Mutating a nanobody against dTTP/UTP pyrophosphatase

The target is dTTP/UTP pyrophosphatase from Lactobacillaceae.

Target sequence: MSLILASSSPRRQELLRRITTNFESIPARVSEHINEPLAPAQHVQTLAARKGNAISAQYPTATVLSADTVVSFREQIFGKPKSLAAARATLNLLQGQTHQVYTAVWLKRPQQEIQQRVVRTDVTFLSLTAHQIERYLSTDEYRDKAGAYGIQGYGGLLIKAITGDCYNVMGLPITVVSELLAGDELFLD

Starting nanobody, numbered sequentially along the chain: EVQLVESGGRLVRTGGSLRLSCAASGLTDRYYILSWFRQAPGKEREVVADIIWLLGITWHADFVKGRFTISRDNAKNTVYLQMNSLKPEDTAVYYCARSYLVSGKIAYHWGQGTQVTVSS

The predicted pose of the binder on its target:
Amino acid sequence: MSLILASSSPRRQELLRRITTNFESIPARVSEHINEPLAPAQHVQTLAARKGNAISAQYPTATVLSADTVVSFREQIFGKPKSLAAARATLNLLQGQTHQVYTAVWLKRPQQEIQQRVVRTDVTFLSLTAHQIERYLSTDEYRDKAGAYGIQGYGGLLIKAITGDCYNVMGLPITVVSELLAGDELFLD
Amino acid sequence: EVQLVESGGRLVRTGGSLRLSCAASGLTDRYYILSWFRQAPGKEREVVADIIWLLGITWHADFVKGRFTISRDNAKNTVYLQMNSLKPEDTAVYYCARSYLVSGKIAYHWGQGTQVTVSS
Repeated sequence: MSLILASSSPRRQELLRRITTNFESIPARVSEHINEPLAPAQHVQTLAARKGNAISAQYPTATVLSADTVVSFREQIFGKPKSLAAARATLNLLQGQTHQVYTAVWLKRPQQEIQQRVVRTDVTFLSLTAHQIERYLSTDEYRDKAGAYGIQGYGGLLIKAITGDCYNVMGLPITVVSELLAGDELFLD
Repeated sequence: EVQLVESGGRLVRTGGSLRLSCAASGLTDRYYILSWFRQAPGKEREVVADIIWLLGITWHADFVKGRFTISRDNAKNTVYLQMNSLKPEDTAVYYCARSYLVSGKIAYHWGQGTQVTVSS
């Protein structure tokens, strides 16, 4: 009743349930267009805040949690691919490289100051052949994933190493969210 | 060299159907992608559908939502776009394209385009 997750992501919902099951998911219907390029950390902060503010305005007595996640490589931001050709290009660029995943978390309790956090995780891909990239694309898993891959499915086969919070790669850094929502209790239920 | 020749664009009524064709030659990659793009007056080209030729794997943009279907005929080296339930908003020049990578960035070979006009 009192907590709203401002996201439609099934993965963020699943991850938040490790801290509390008492929340509603209400996605913000706002533009994610940014007029001028921002650094990846600032980009996710801006979008998480935009989504959070929109929901807080509609539900001023609720606690609102929002998040935004991007894949970044050489300061370029890679969102959900807008075509199959774009997904292939992204995987060709990232293979054999270390890229970053940034998630911003935005929290507002009624009548309290906004709390924000940004989490970075480094992800190193295996070197991949053209055939392996096409095999991954054939799974259709890439469609709704930043950076054209998802760690929990077949995308786990692409990853050589992770440095940092692996739940951040899934879309919600649950230790940071636990600190913000539950403090010393770790979880609310 | 890569040659892409579109055909089939014409005037159709709202709710009508149309099939576009793209004859392709000069493609040597094992996993080449052929695409349909469209460009409405005053707008940028936007991708409508992709197909990985060898695998038959397709992708369609959300704004066509099951109305358009990309397909292929291996024997004729031809890609089709079947367009159903046409709307005035679908009025555009439709381009066949083949993507390739230059220093990790997407580049395209373009056909000359075929005009589709959807009347009220």

Every structure and binding outcome here comes from computation, and none from measurement.

1. The first candidate carries three nanobody mutations: Y31F in CDR1, T58V in CDR2 and G104A in CDR3. Y31 lies against target H131 and E134, hydrogen-bonds to H131 and makes a backbone hydrogen bond to target R88. T58 makes a backbone hydrogen bond to target R143, and G104 grazes target A89. The candidate ranks worse than the starting design, which remains the incumbent. It has no reliable bound structure, and the three effects cannot be separated.

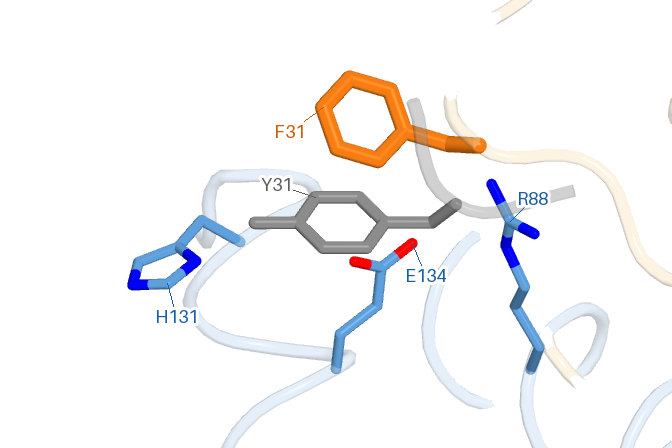
Y31F is shown with target R88, H131 and E134, with the old side chain in gray, the new one in orange and target residues in blue. Each close-up shows one of several predicted models, with close polar atoms joined by dashes; the text follows the consensus of the predictions, so the two can differ.

2. L55F puts an aromatic ring in CDR2, where the leucine only brushes target E134. Predicted affinity decreases sharply. The nanobody's placement becomes uncertain, perhaps because the rigid ring does not fit among the side chains that surround it in this design.

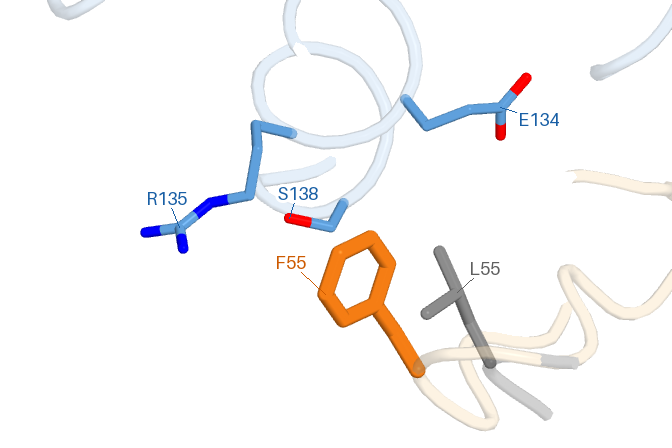
L55F appears with target E134, R135 and S138.

3. This candidate combines Y31F, L55G and I106P. Y31 contacts target R88, H131 and E134, L55 skims E134, and I106 in CDR3 rests on target A86 and A89. The combination is predicted to be very damaging, and no dependable complex emerges. It removes a hydroxyl, loosens one loop and constrains another, and any of these could contribute.

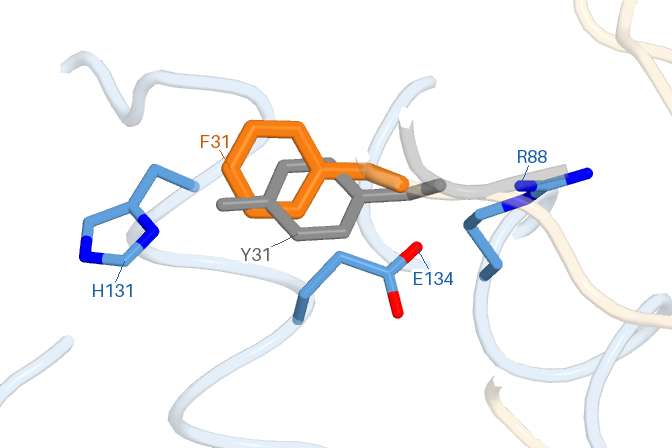
Y31F is drawn beside target R88, H131 and E134.

4. I106P now comes alone, replacing the isoleucine that covers target A86 and A89. It ranks far worse, with no clear binding geometry. Proline restricts the backbone and has less reach than isoleucine, so it probably covers these helical alanines poorly. This mutation could by itself account for the previous result.

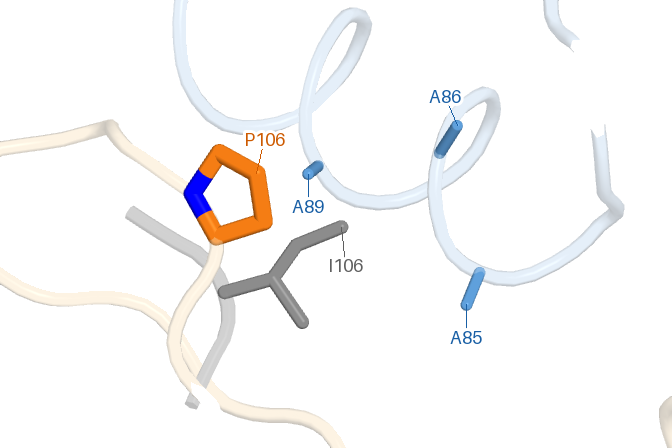
I106P is shown with target A85, A86 and A89.

5. I52Q changes a CDR2 residue that sits against target L84, while G104M and Y108F change CDR3 residues in faint contact with target A89 and A85, respectively. Predicted affinity decreases greatly, and the new contacts are unresolved. A polar amide may be a poor partner for the target's leucine, but replacing a flexible glycine could also matter.

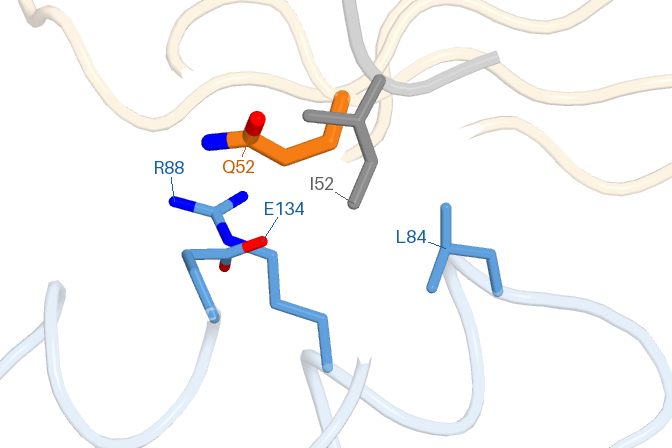
I52Q appears alongside target L84, R88 and E134.

6. I106L swaps the isoleucine on target A86 and A89 for its isomer. Predicted affinity increases, and this candidate becomes the incumbent. L106 keeps both contacts and adds target A85. Leucine branches one carbon farther from the backbone, which probably spreads its nonpolar tip better over the shallow alanine patch.

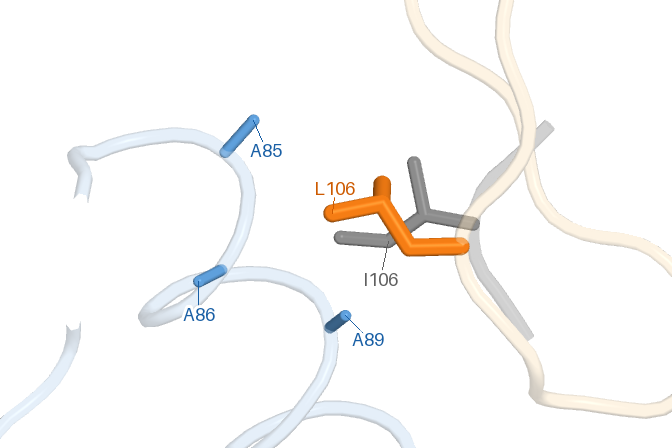
I106L is drawn with target A85, A86 and A89.

7. L55F returns on the incumbent carrying L106, again replacing a leucine that hardly reaches target E134. The candidate ranks far worse. This time the ring is modelled against E134, but that closer contact does not explain the loss. More contact is no guarantee of a better design.

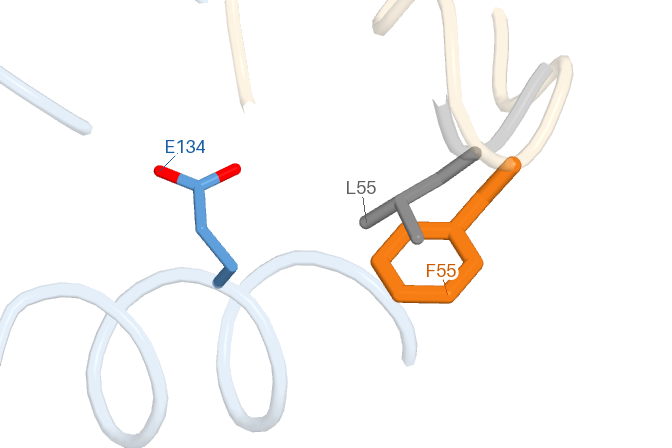
L55F is shown beside target E134.

8. D50K reverses a charge in CDR2. The aspartate lies against target L84 and hydrogen-bonds to the target backbone at L84 and A85. The mutation is predicted to be severely damaging and leaves no trustworthy docking arrangement. A carboxylate suits the exposed backbone NH groups at the start of a helix, and lysine's side chain cannot accept their hydrogen bonds, so an anchor is probably lost.

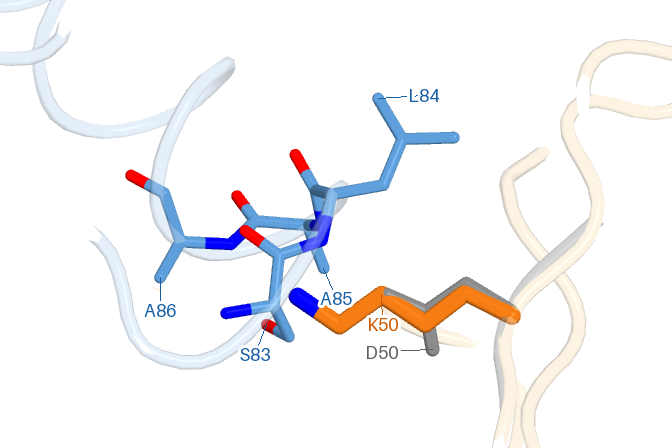
D50K is laid onto the earlier design's pose, with target S83, L84, A85 and A86.

9. Y31T, W59Y and L101Y alter all three CDRs. Y31 engages target R88, H131 and E134, W59 spans target K82, S83, L84, Y142 and R143, and L101 meets target A89 and N92. The candidate ranks far worse and cannot be placed with confidence. Three substantial contacts change at once, so none can be singled out.

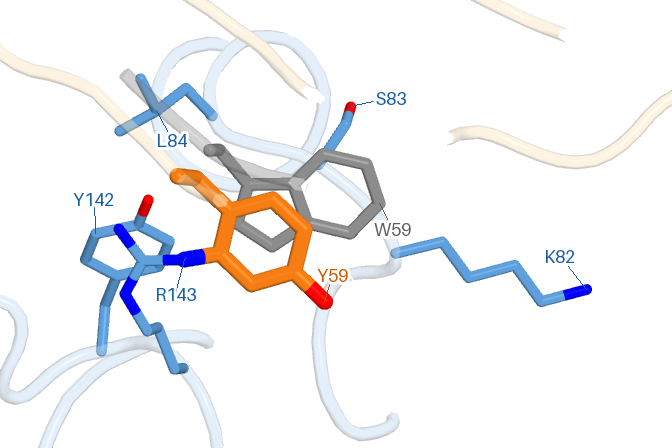
W59Y appears with target K82, S83, L84, Y142 and R143.

10. W59G removes the side chain that bridges target K82, S83 and L84 to target Y142 and R143. Predicted affinity decreases steeply, with no well-defined complex. The broad indole likely supplies a packing surface that glycine cannot replace, and glycine may also loosen the backbone.

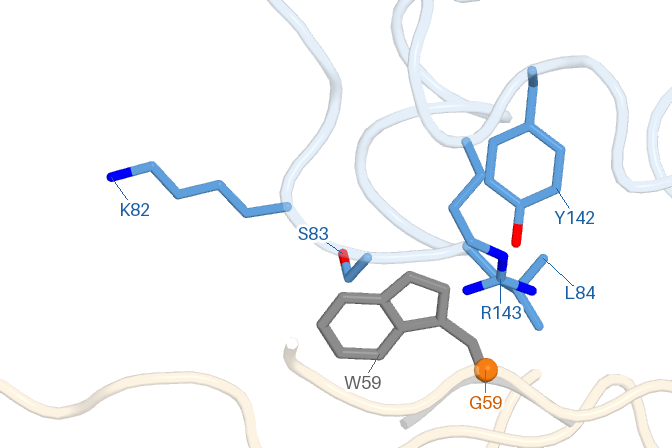
W59G is shown among target K82, S83, L84, Y142 and R143.

11. Y31V puts a short, branched residue in place of the tyrosine that bonds to target R88 and H131 and leans on target E134. It is predicted to be highly damaging. No reliable contacts can be read, but valine plausibly lacks the reach and flat face that let the ring lie along the target helix.

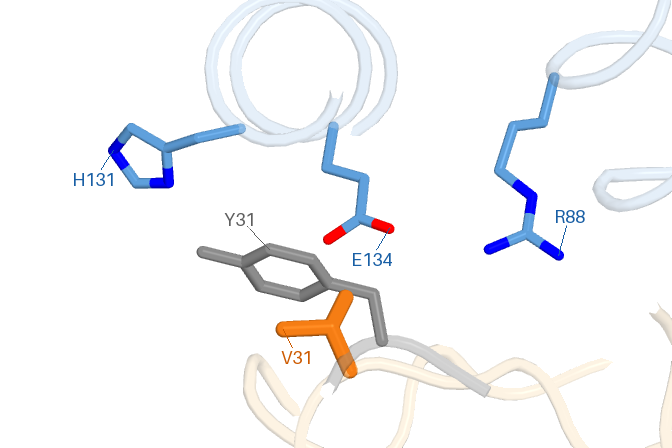
Y31V is drawn with target R88, H131 and E134.

12. Y32W, L55S and L106F come together. Y32 in CDR1 and L55 lightly touch target R88 and E134, respectively, while L106 covers target A85, A86 and A89. The result ranks far worse, and its binding mode is uncertain. Phenylalanine may be too bulky for the alanine patch, though its effect is not isolated.

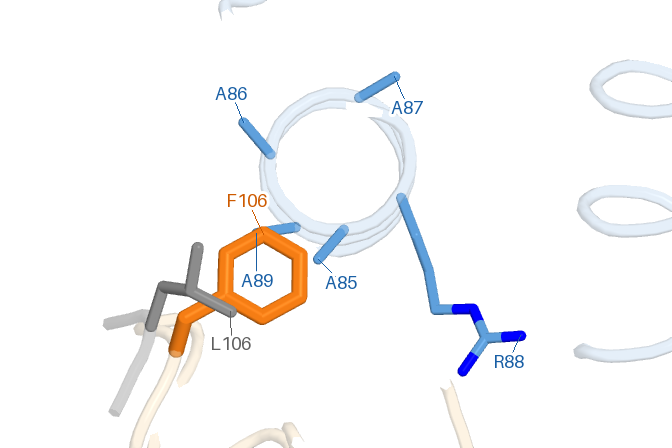
L106F is overlaid on the earlier design's pose, beside target A85 through A89.

13. W53S shrinks a CDR2 residue that has no consistent contact with the target. The candidate ranks worse. S53 has no consistent contact either, but binder I52 gains packing against target E134, and binder Y31 loses its hydrogen bond to target H131. The tryptophan may therefore act indirectly, by shaping the neighboring loops.

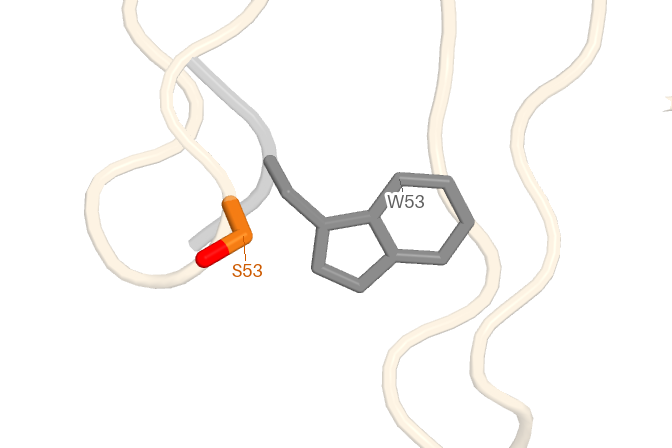
W53S is shown with no target residue near enough to draw.

14. This candidate carries Y31N, D50T and L106W. Y31 contacts target R88, H131 and E134, D50 holds the target backbone at L84 and A85, and L106 lies on the alanine patch. Predicted affinity decreases by a wide margin, with no credible bound structure. The lost ring, the lost carboxylate and the added bulk are all plausible causes.

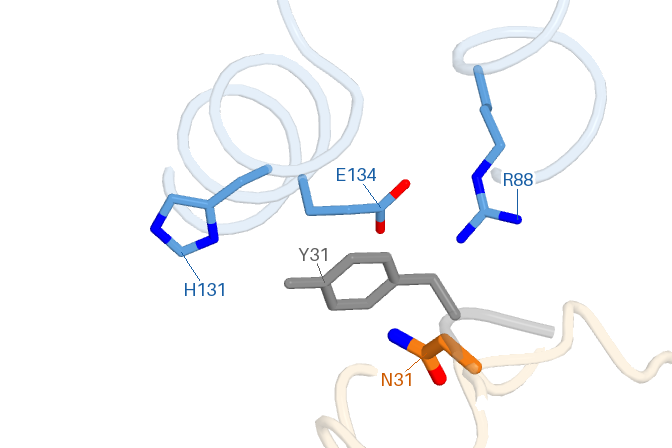
Y31N is placed on the earlier design's pose, with target R88, H131 and E134.

15. Y31S, I33E and I52F follow. Y31 meets target R88, H131 and E134, I33 in CDR1 nestles against target L84, A85 and R88, and I52 also touches L84. The set is predicted to be strongly damaging, and the interface is unresolved. Burying glutamate beside the target's leucine could be costly, as could either of the other changes.

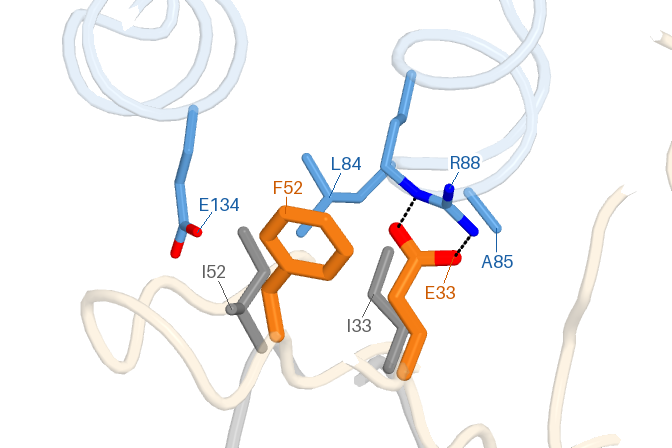
I33E and I52F appear with target L84, A85, R88 and E134.

16. I52S, L55F and I57A all fall in CDR2. I52 rests on target L84, L55 grazes target E134, and I57 sits against target S138. The candidate ranks better and becomes the incumbent. F55 now lies along target H131, E134, R135 and S138. S52 only brushes target L84 and E134, as A57 does target L84, L137 and S138, and binder Y31 loses its hydrogen bond to H131. Since L55F alone ranks far worse on the same background, one or both smaller neighbors probably make room for the ring to settle on the helix.

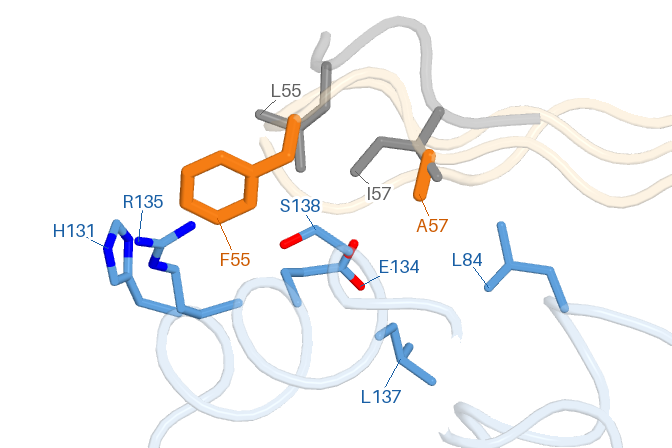
L55F and I57A are shown with target L84, H131, E134, R135, L137 and S138.

17. D50L replaces the aspartate bonded to the target backbone at L84 and A85 with a nonpolar residue of similar shape. It ranks far worse than the new incumbent and yields no reliable placement. As with lysine, the likely cause is a side chain that cannot accept those hydrogen bonds.

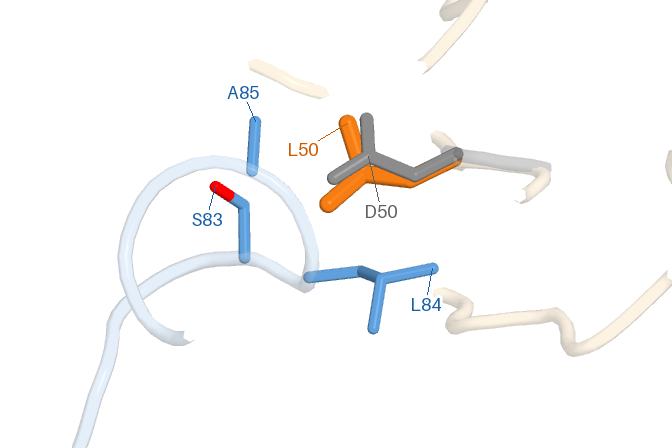
D50L is laid onto the earlier design's pose, with target S83, L84 and A85.

The best design is candidate 16, which carries I52S, L55F, I57A and I106L. It ranks far better than the start, and its interface is predicted with moderate confidence.

Final sequence: EVQLVESGGRLVRTGGSLRLSCAASGLTDRYYILSWFRQAPGKEREVVADISWLFGATWHADFVKGRFTISRDNAKNTVYLQMNSLKPEDTAVYYCARSYLVSGKLAYHWGQGTQVTVSS

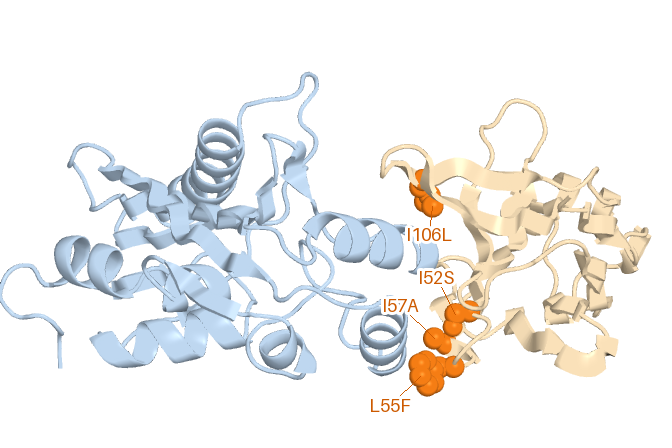
The whole final complex shows the target in pale blue and the binder in pale orange, with side chains that differ from the start as orange spheres.

The predictions favor a binder that grips two target helices. At the helix beginning with target L84, they favor aspartate at binder position 50 to accept backbone hydrogen bonds, tryptophan at 59 to cover target K82 through L84, and leucine at 106 against the alanines. Binder I33, L101 and framework V47 add nonpolar packing nearby, although none is tested alone.

At the helix running through target H131 to S138, the predictions favor tyrosine at binder position 31, whose packing appears to matter more than its hydrogen bond to H131. They favor phenylalanine at 55 only in the company of small residues at 52 and 57. Binder L54 adds contact with target E134, and binder W53 seems worth keeping despite its lack of steady contact. The changes to avoid, by these predictions, are lysine or leucine at 50, glycine at 59, valine at 31, proline at 106, and a ring at 55 with both neighboring isoleucines still in place.